# Mutating a nanobody against a death-on-curing family toxin

The target is a death-on-curing family toxin of a type II toxin-antitoxin system, from an unclassified Coraliomargarita.

Target sequence: MDEPLFLRVEDVEKLHTMSLQRFGGSEGLRDRNAFESAVHHPKNIFCYDQGDLFDMAAAYCVHIAQAQAFLDGNKRTGAASAIVFLDANGYPITGDSMRIHEALIAVATGEMDRAGVAALLRELTA

Starting nanobody, numbered sequentially rather than by an antibody scheme: QVQLQESGGGLVQPGGSLRLSCAASGSIARIFESGWYRQAPGKQREQVATIFRSGTTYYADSVKGRFTISRDNAKNTVYLQMNSLKPEDTAVYYCNALSFSGVILDEPSWGQGTQVTVSS

Nothing here is measured in a laboratory: the structures are computed, and every outcome is judged from the predicted interface.

## Trial 1: serine 54 to proline, glutamate 107 to aspartate

The nanobody's Ser54, in CDR2, rests against target Pro92 and hydrogen-bonds to the backbone of neighbouring Ile93. Its Glu107, in CDR3, lies against target Lys14.

The variant is predicted to bind more weakly, so the starting design remains the incumbent. Asp107 forms a salt bridge with target Lys14, but Pro54, lacking a hydroxyl, loses the hydrogen bond, and binder Leu98 leaves target Leu15. These losses may outweigh the new charge pair.

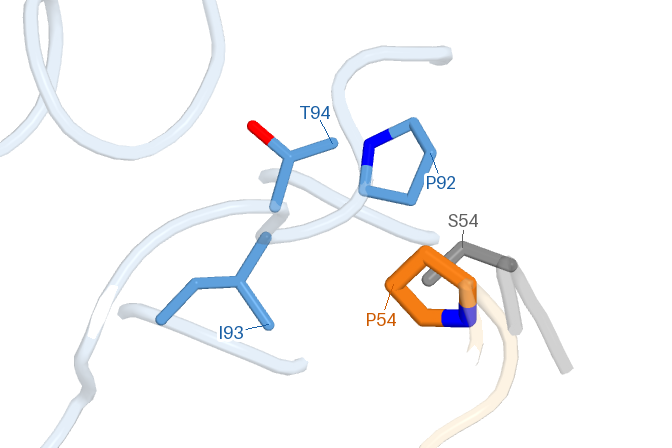
Serine 54 to proline beside target Pro92, Ile93 and Thr94, with the old side chain gray, the new one orange and target residues blue. The close-ups each come from a single predicted structure, whose polar contacts are dashed; a bond that most other predictions lack is treated as absent in the text.

## Trial 2: phenylalanine 32 to alanine, threonine 56 to isoleucine

In CDR1, Phe32 covers target Ile83, Val84 and Asp87 on a helix. In CDR2, Thr56 hydrogen-bonds to the target backbone at Ile93 and touches adjacent Thr94.

Predicted binding is far weaker, and the pair is dropped. No reliable arrangement of the complex emerges, so removal of the ring and of the hydroxyl are both only suspects.

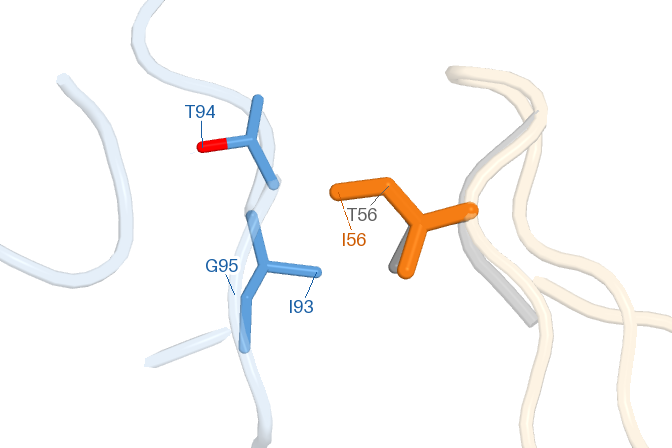
Threonine 56 to isoleucine, overlaid on the earlier pose, near target Ile93, Thr94 and Gly95.

## Trial 3: threonine 56 to serine, leucine 105 to glycine

Thr56, beside target Ile93 and Thr94, now gives up only a methyl group. Leu105 in CDR3 contacts target Asp11 and Leu15, while its backbone hydrogen-bonds to Lys14 on the same helix.

This variant is also predicted to bind far more weakly, and cannot be placed with confidence. Glycine removes a hydrophobic side chain and may loosen the loop, though the serine could contribute.

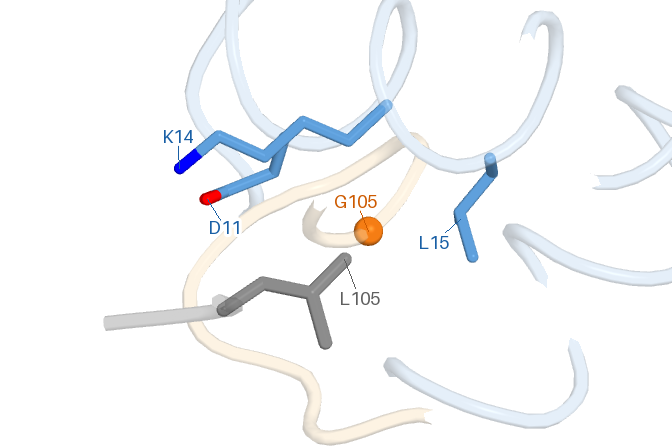
Leucine 105 to glycine, overlaid on the earlier pose, near target Asp11, Lys14 and Leu15.

## Trial 4: tyrosine 58 to glutamate, valine 103 to threonine

Tyr58 in CDR2 leans on target Met98, and Val103 in CDR3 just grazes target Leu5.

The double mutant is predicted to bind more tightly and becomes the incumbent. Glu58 hydrogen-bonds to both the side chain and backbone of target Ser97, apparently tolerating the nearby negative charge of target Asp96. Thr103 settles against target Leu5, and binder Phe100 reaches target Ala88. Either mutation could supply the gain.

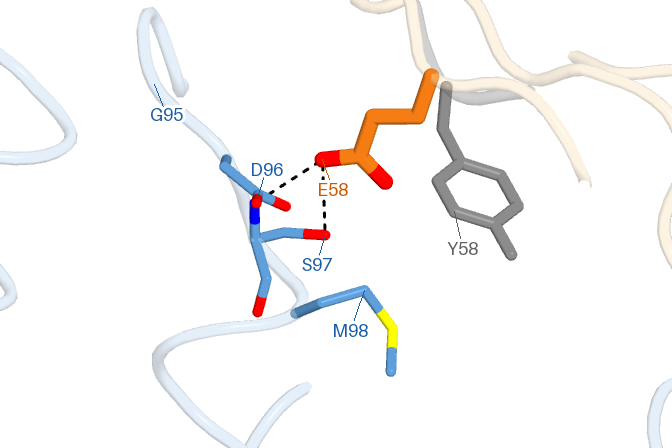
Tyrosine 58 to glutamate beside target Gly95, Asp96, Ser97 and Met98.

## Trial 5: phenylalanine 100 to leucine, glutamate 107 to threonine

Both positions belong to CDR3, with Phe100 against target Val84 and Ala88, and Glu107 against target Lys14.

The incumbent stays, as the variant is predicted to bind much more weakly. Leu100 only brushes target Val84, Thr107 finds no stable partner, and CDR2 loses two hydrogen bonds to the target backbone. The smaller side chains probably leave both helices less well covered.

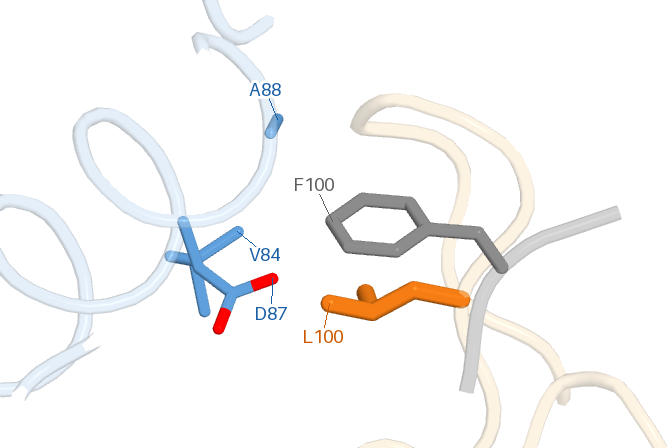
Phenylalanine 100 to leucine near target Val84, Asp87 and Ala88.

## Trial 6: phenylalanine 100 to arginine, isoleucine 104 to arginine

Two hydrophobic CDR3 residues become positively charged: Phe100, which sits on target Val84 and Ala88, and Ile104, which lies along target Arg8.

Predicted binding tightens, and both arginines are carried forward. Arg100 makes a salt bridge to target Asp87, and Arg104 makes one to target Asp11 despite lying beside the target's positive Arg8. Binder Thr103 also gains a hydrogen bond to the backbone of target Phe6. Pairing with the two acids is a plausible cause, though neither arginine is tested alone.

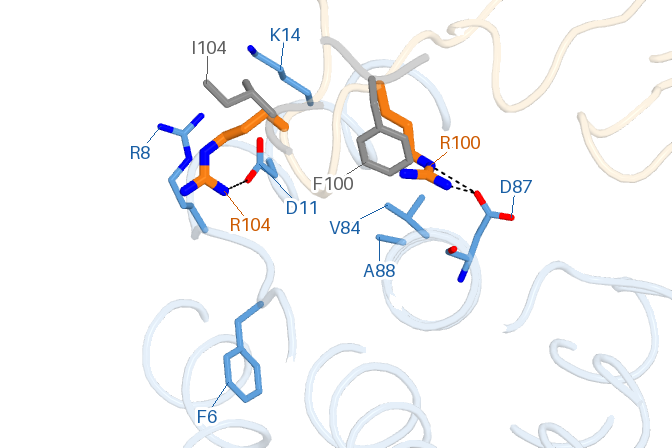
Phenylalanine 100 and isoleucine 104 to arginine, with target residues including Arg8, Asp11 and Asp87.

## Trial 7: glutamate 33 to aspartate, arginine 104 to glutamate

Each of the old residues holds a salt bridge: Glu33 in CDR1 with target Arg22, and Arg104 with target Asp11.

The pair is predicted to bind far more weakly and is discarded. Asp33 keeps its bridge, whereas Glu104 merely touches target Arg8. Reversing the charge near target Asp11 seems the likelier problem.

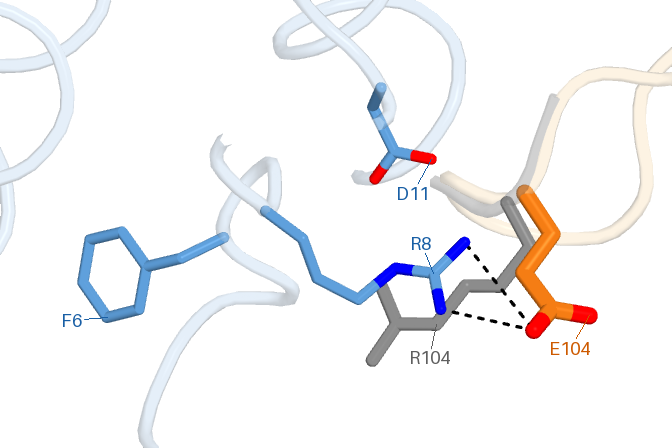
Arginine 104 to glutamate beside target Phe6, Arg8 and Asp11.

## Trial 8: phenylalanine 52 to leucine, glutamate 58 to tyrosine

Within CDR2, Phe52 contacts target Ile93, and Glu58 hydrogen-bonds to the side chain and backbone of target Ser97.

Much weaker binding is predicted, leaving the incumbent in place. Leu52 makes no lasting contact, and the restored Tyr58 bonds to the serine's side chain but not its backbone. Binder Phe32 and Ser54 also lose packing, suggesting that CDR1 and CDR2 loosen together.

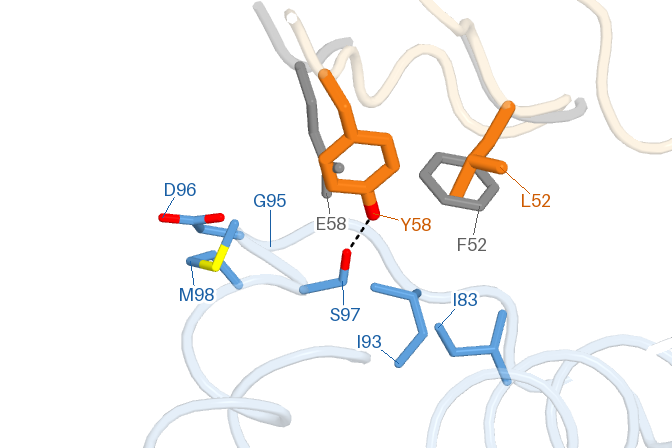
Glutamate 58 to tyrosine and phenylalanine 52 to leucine, with target residues including Ile83, Ile93 and Ser97.

## Trial 9: threonine 56 to aspartate, glycine 102 to alanine

Thr56 holds the target loop at Ile93 and Thr94, while Gly102 in CDR3 skims target Leu5 and Ala88.

The variant is predicted to bind far more weakly than the incumbent. Ala102 adds no contact, and Asp56 bonds instead to target Ser97, close to the like charge of target Asp96. Binder Tyr37 loses its hydrogen bond to target Arg22. A second acid beside the binder's Glu58 may be more than this site tolerates.

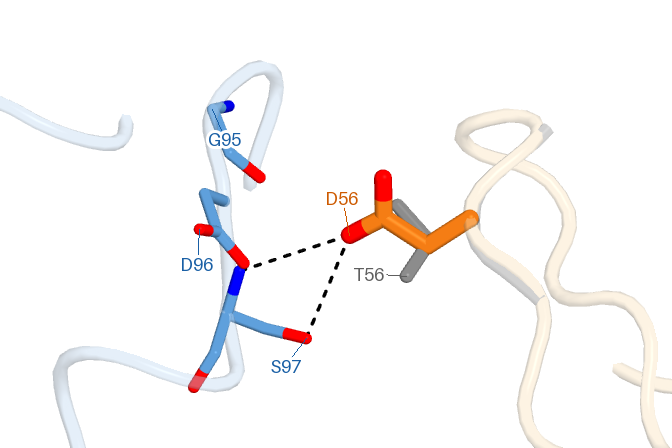
Threonine 56 to aspartate near target Gly95, Asp96 and Ser97, with the old binder overlaid on the new pose.

## Trial 10: arginine 100 to leucine, arginine 104 to isoleucine

Hydrophobic side chains replace the CDR3 arginines that pair with target Asp87 and Asp11.

Predicted binding weakens sharply, so the arginines stay. Leu100 rests on target Val84, and Ile104 scarcely reaches target Arg8 and Asp11. The loss of both salt bridges, with the rest of the interface intact, supports the idea that charge pairing matters here.

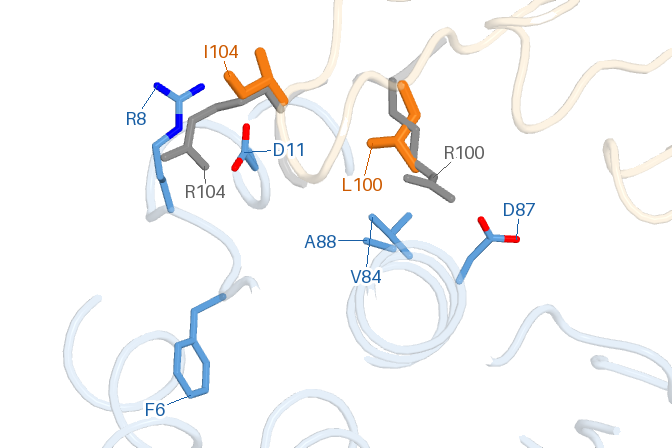
Arginine 100 to leucine and arginine 104 to isoleucine, with target residues including Asp11, Val84 and Asp87.

## Trial 11: threonine 103 to valine, arginine 104 to isoleucine

Both positions revert to their starting residues. Thr103 lies along target Leu5, Phe6 and Leu7, hydrogen-bonding to the Phe6 backbone, and Arg104 pairs with target Asp11.

The reversion is predicted to bind far more weakly and is not kept. There is no trustworthy placement to inspect, but neither new side chain can hydrogen-bond, and retaining the binder's Arg100 apparently does not compensate.

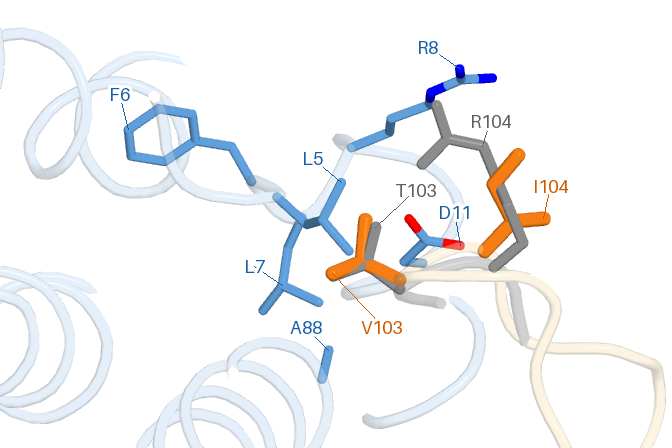
Threonine 103 to valine and arginine 104 to isoleucine, with target residues including Leu5, Phe6 and Asp11.

## Trial 12: phenylalanine 52 to proline, arginine 104 to phenylalanine

In the incumbent, Phe52 touches target Ile93, and Arg104 runs past target Arg8 to pair with Asp11.

Again the prediction is for much weaker binding. Pro52 has no consistent partner, and Phe104 lies against target Arg8 but cannot form a salt bridge. Bulk alone may be insufficient at position 104, and proline may also distort CDR2.

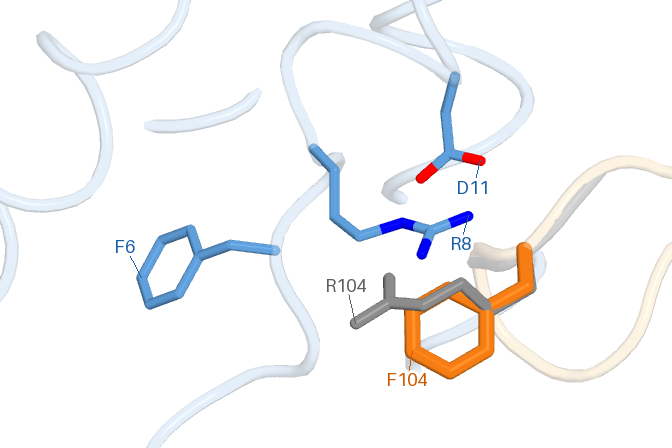
Arginine 104 to phenylalanine beside target Phe6, Arg8 and Asp11.

## Trial 13: arginine 104 to asparagine, leucine 105 to valine

Both CDR3 side chains get shorter. Arg104 bridges to target Asp11, and Leu105 nestles among target Asp11, Lys14 and Leu15.

The variant is predicted to bind far more weakly and is set aside. Asn104 hydrogen-bonds to target Arg8, but the salt bridge is gone. Val105 keeps its backbone hydrogen bonds, yet packs only against target Leu15. Lost charge and lost reach may both count.

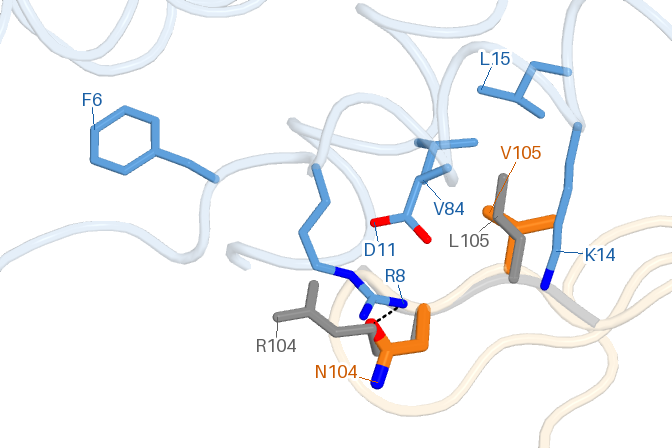
Leucine 105 to valine and arginine 104 to asparagine, with target residues including Arg8, Asp11 and Leu15.

## Trial 14: phenylalanine 32 to threonine, glutamate 33 to methionine

Back in CDR1, Phe32 spans target Ile83, Val84 and Asp87, and Glu33 pairs with target Arg22.

This design is predicted to bind more tightly and takes over as incumbent. Thr32 touches only target Val84, Met33 tucks against target Met18 and Ala80, and the nanobody shifts. In its framework, Tyr37 trades target Arg22 for hydrogen bonds to the target backbone at Met18 and Leu20, while Gln44 now meets that arginine. A smaller residue beside a flexible hydrophobic one may permit closer seating, although their contributions cannot be separated.

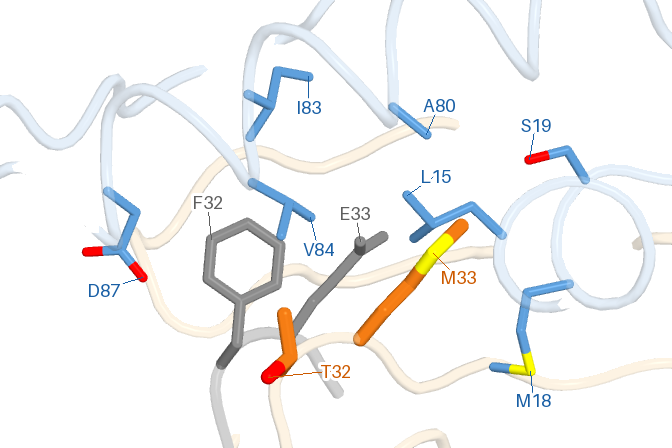
Glutamate 33 to methionine and phenylalanine 32 to threonine, with target residues including Met18, Ala80 and Val84.

## Trial 15: threonine 32 to glutamine, glycine 55 to arginine

Thr32 sits on target Val84, and Gly55 in CDR2 lightly touches target Ile93, Thr94 and Gly95.

Predicted binding is essentially unchanged, and the incumbent is retained. Gln32 only grazes target Val84 and Asp87, and Arg55 finds no settled contact. Neither side chain seems to contribute much in this arrangement.

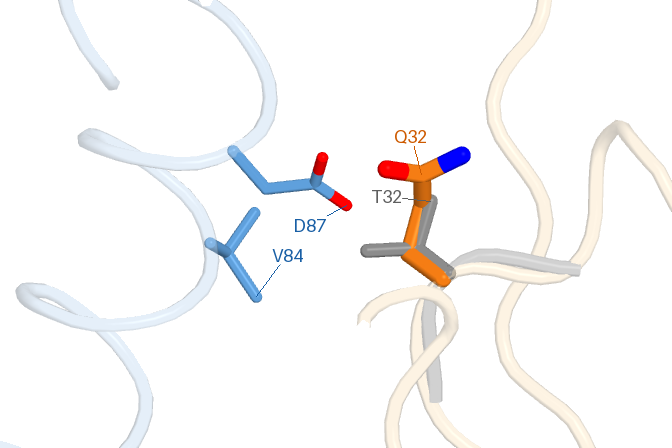
Threonine 32 to glutamine beside target Val84 and Asp87.

## The resulting design

The best design is that of trial 14, which has a confidently modelled interface and is predicted to bind far more tightly than the start. It carries Glu58 and Thr103 from trial 4, Arg100 and Arg104 from trial 6, and its own Thr32 and Met33.

Final sequence: QVQLQESGGGLVQPGGSLRLSCAASGSIARITMSGWYRQAPGKQREQVATIFRSGTTEYADSVKGRFTISRDNAKNTVYLQMNSLKPEDTAVYYCNALSRSGTRLDEPSWGQGTQVTVSS

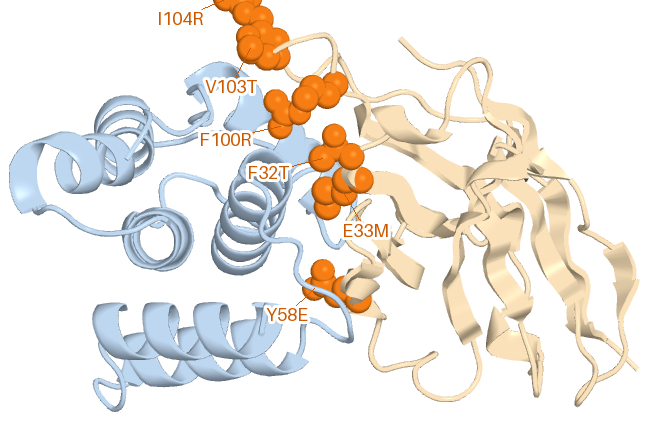
The final complex, with the target pale blue, the binder pale orange and side chains that differ from the start as orange spheres.

## What this target wants from a binder

Because mutations come in pairs, preferences at single positions are inferences. In CDR3, the predictions favor threonine at 103 beside target Leu5, arginine at 104, and leucine at 105 against target Asp11 and Leu15. Arginines at 100 and 104 pair with target acids when introduced, but neither salt bridge persists in the final model, so their role there is less certain.

In CDR2, they favor an aromatic residue at 52 over target Ala80, Ile83 and Val84, small hydroxyl-bearing residues at 54 and 56 for the backbone of target Ile93, and glutamate at 58, which ends up engaging target Arg76 and His101. In CDR1, they favor hydrophobic methionine at 33, against target Met18 and Ala80, alongside a modest polar residue at 32. Unmutated binder residues also carry the interface: Arg53 pairs with target Asp87, Leu98 and Pro108 cover target Met18, and the framework surrounds target Phe23.

The predictions argue against shrinking the binder's Phe52 or Leu105, replacing Arg104 with a neutral or acidic residue, altering Thr56, or placing proline at 52 or 54.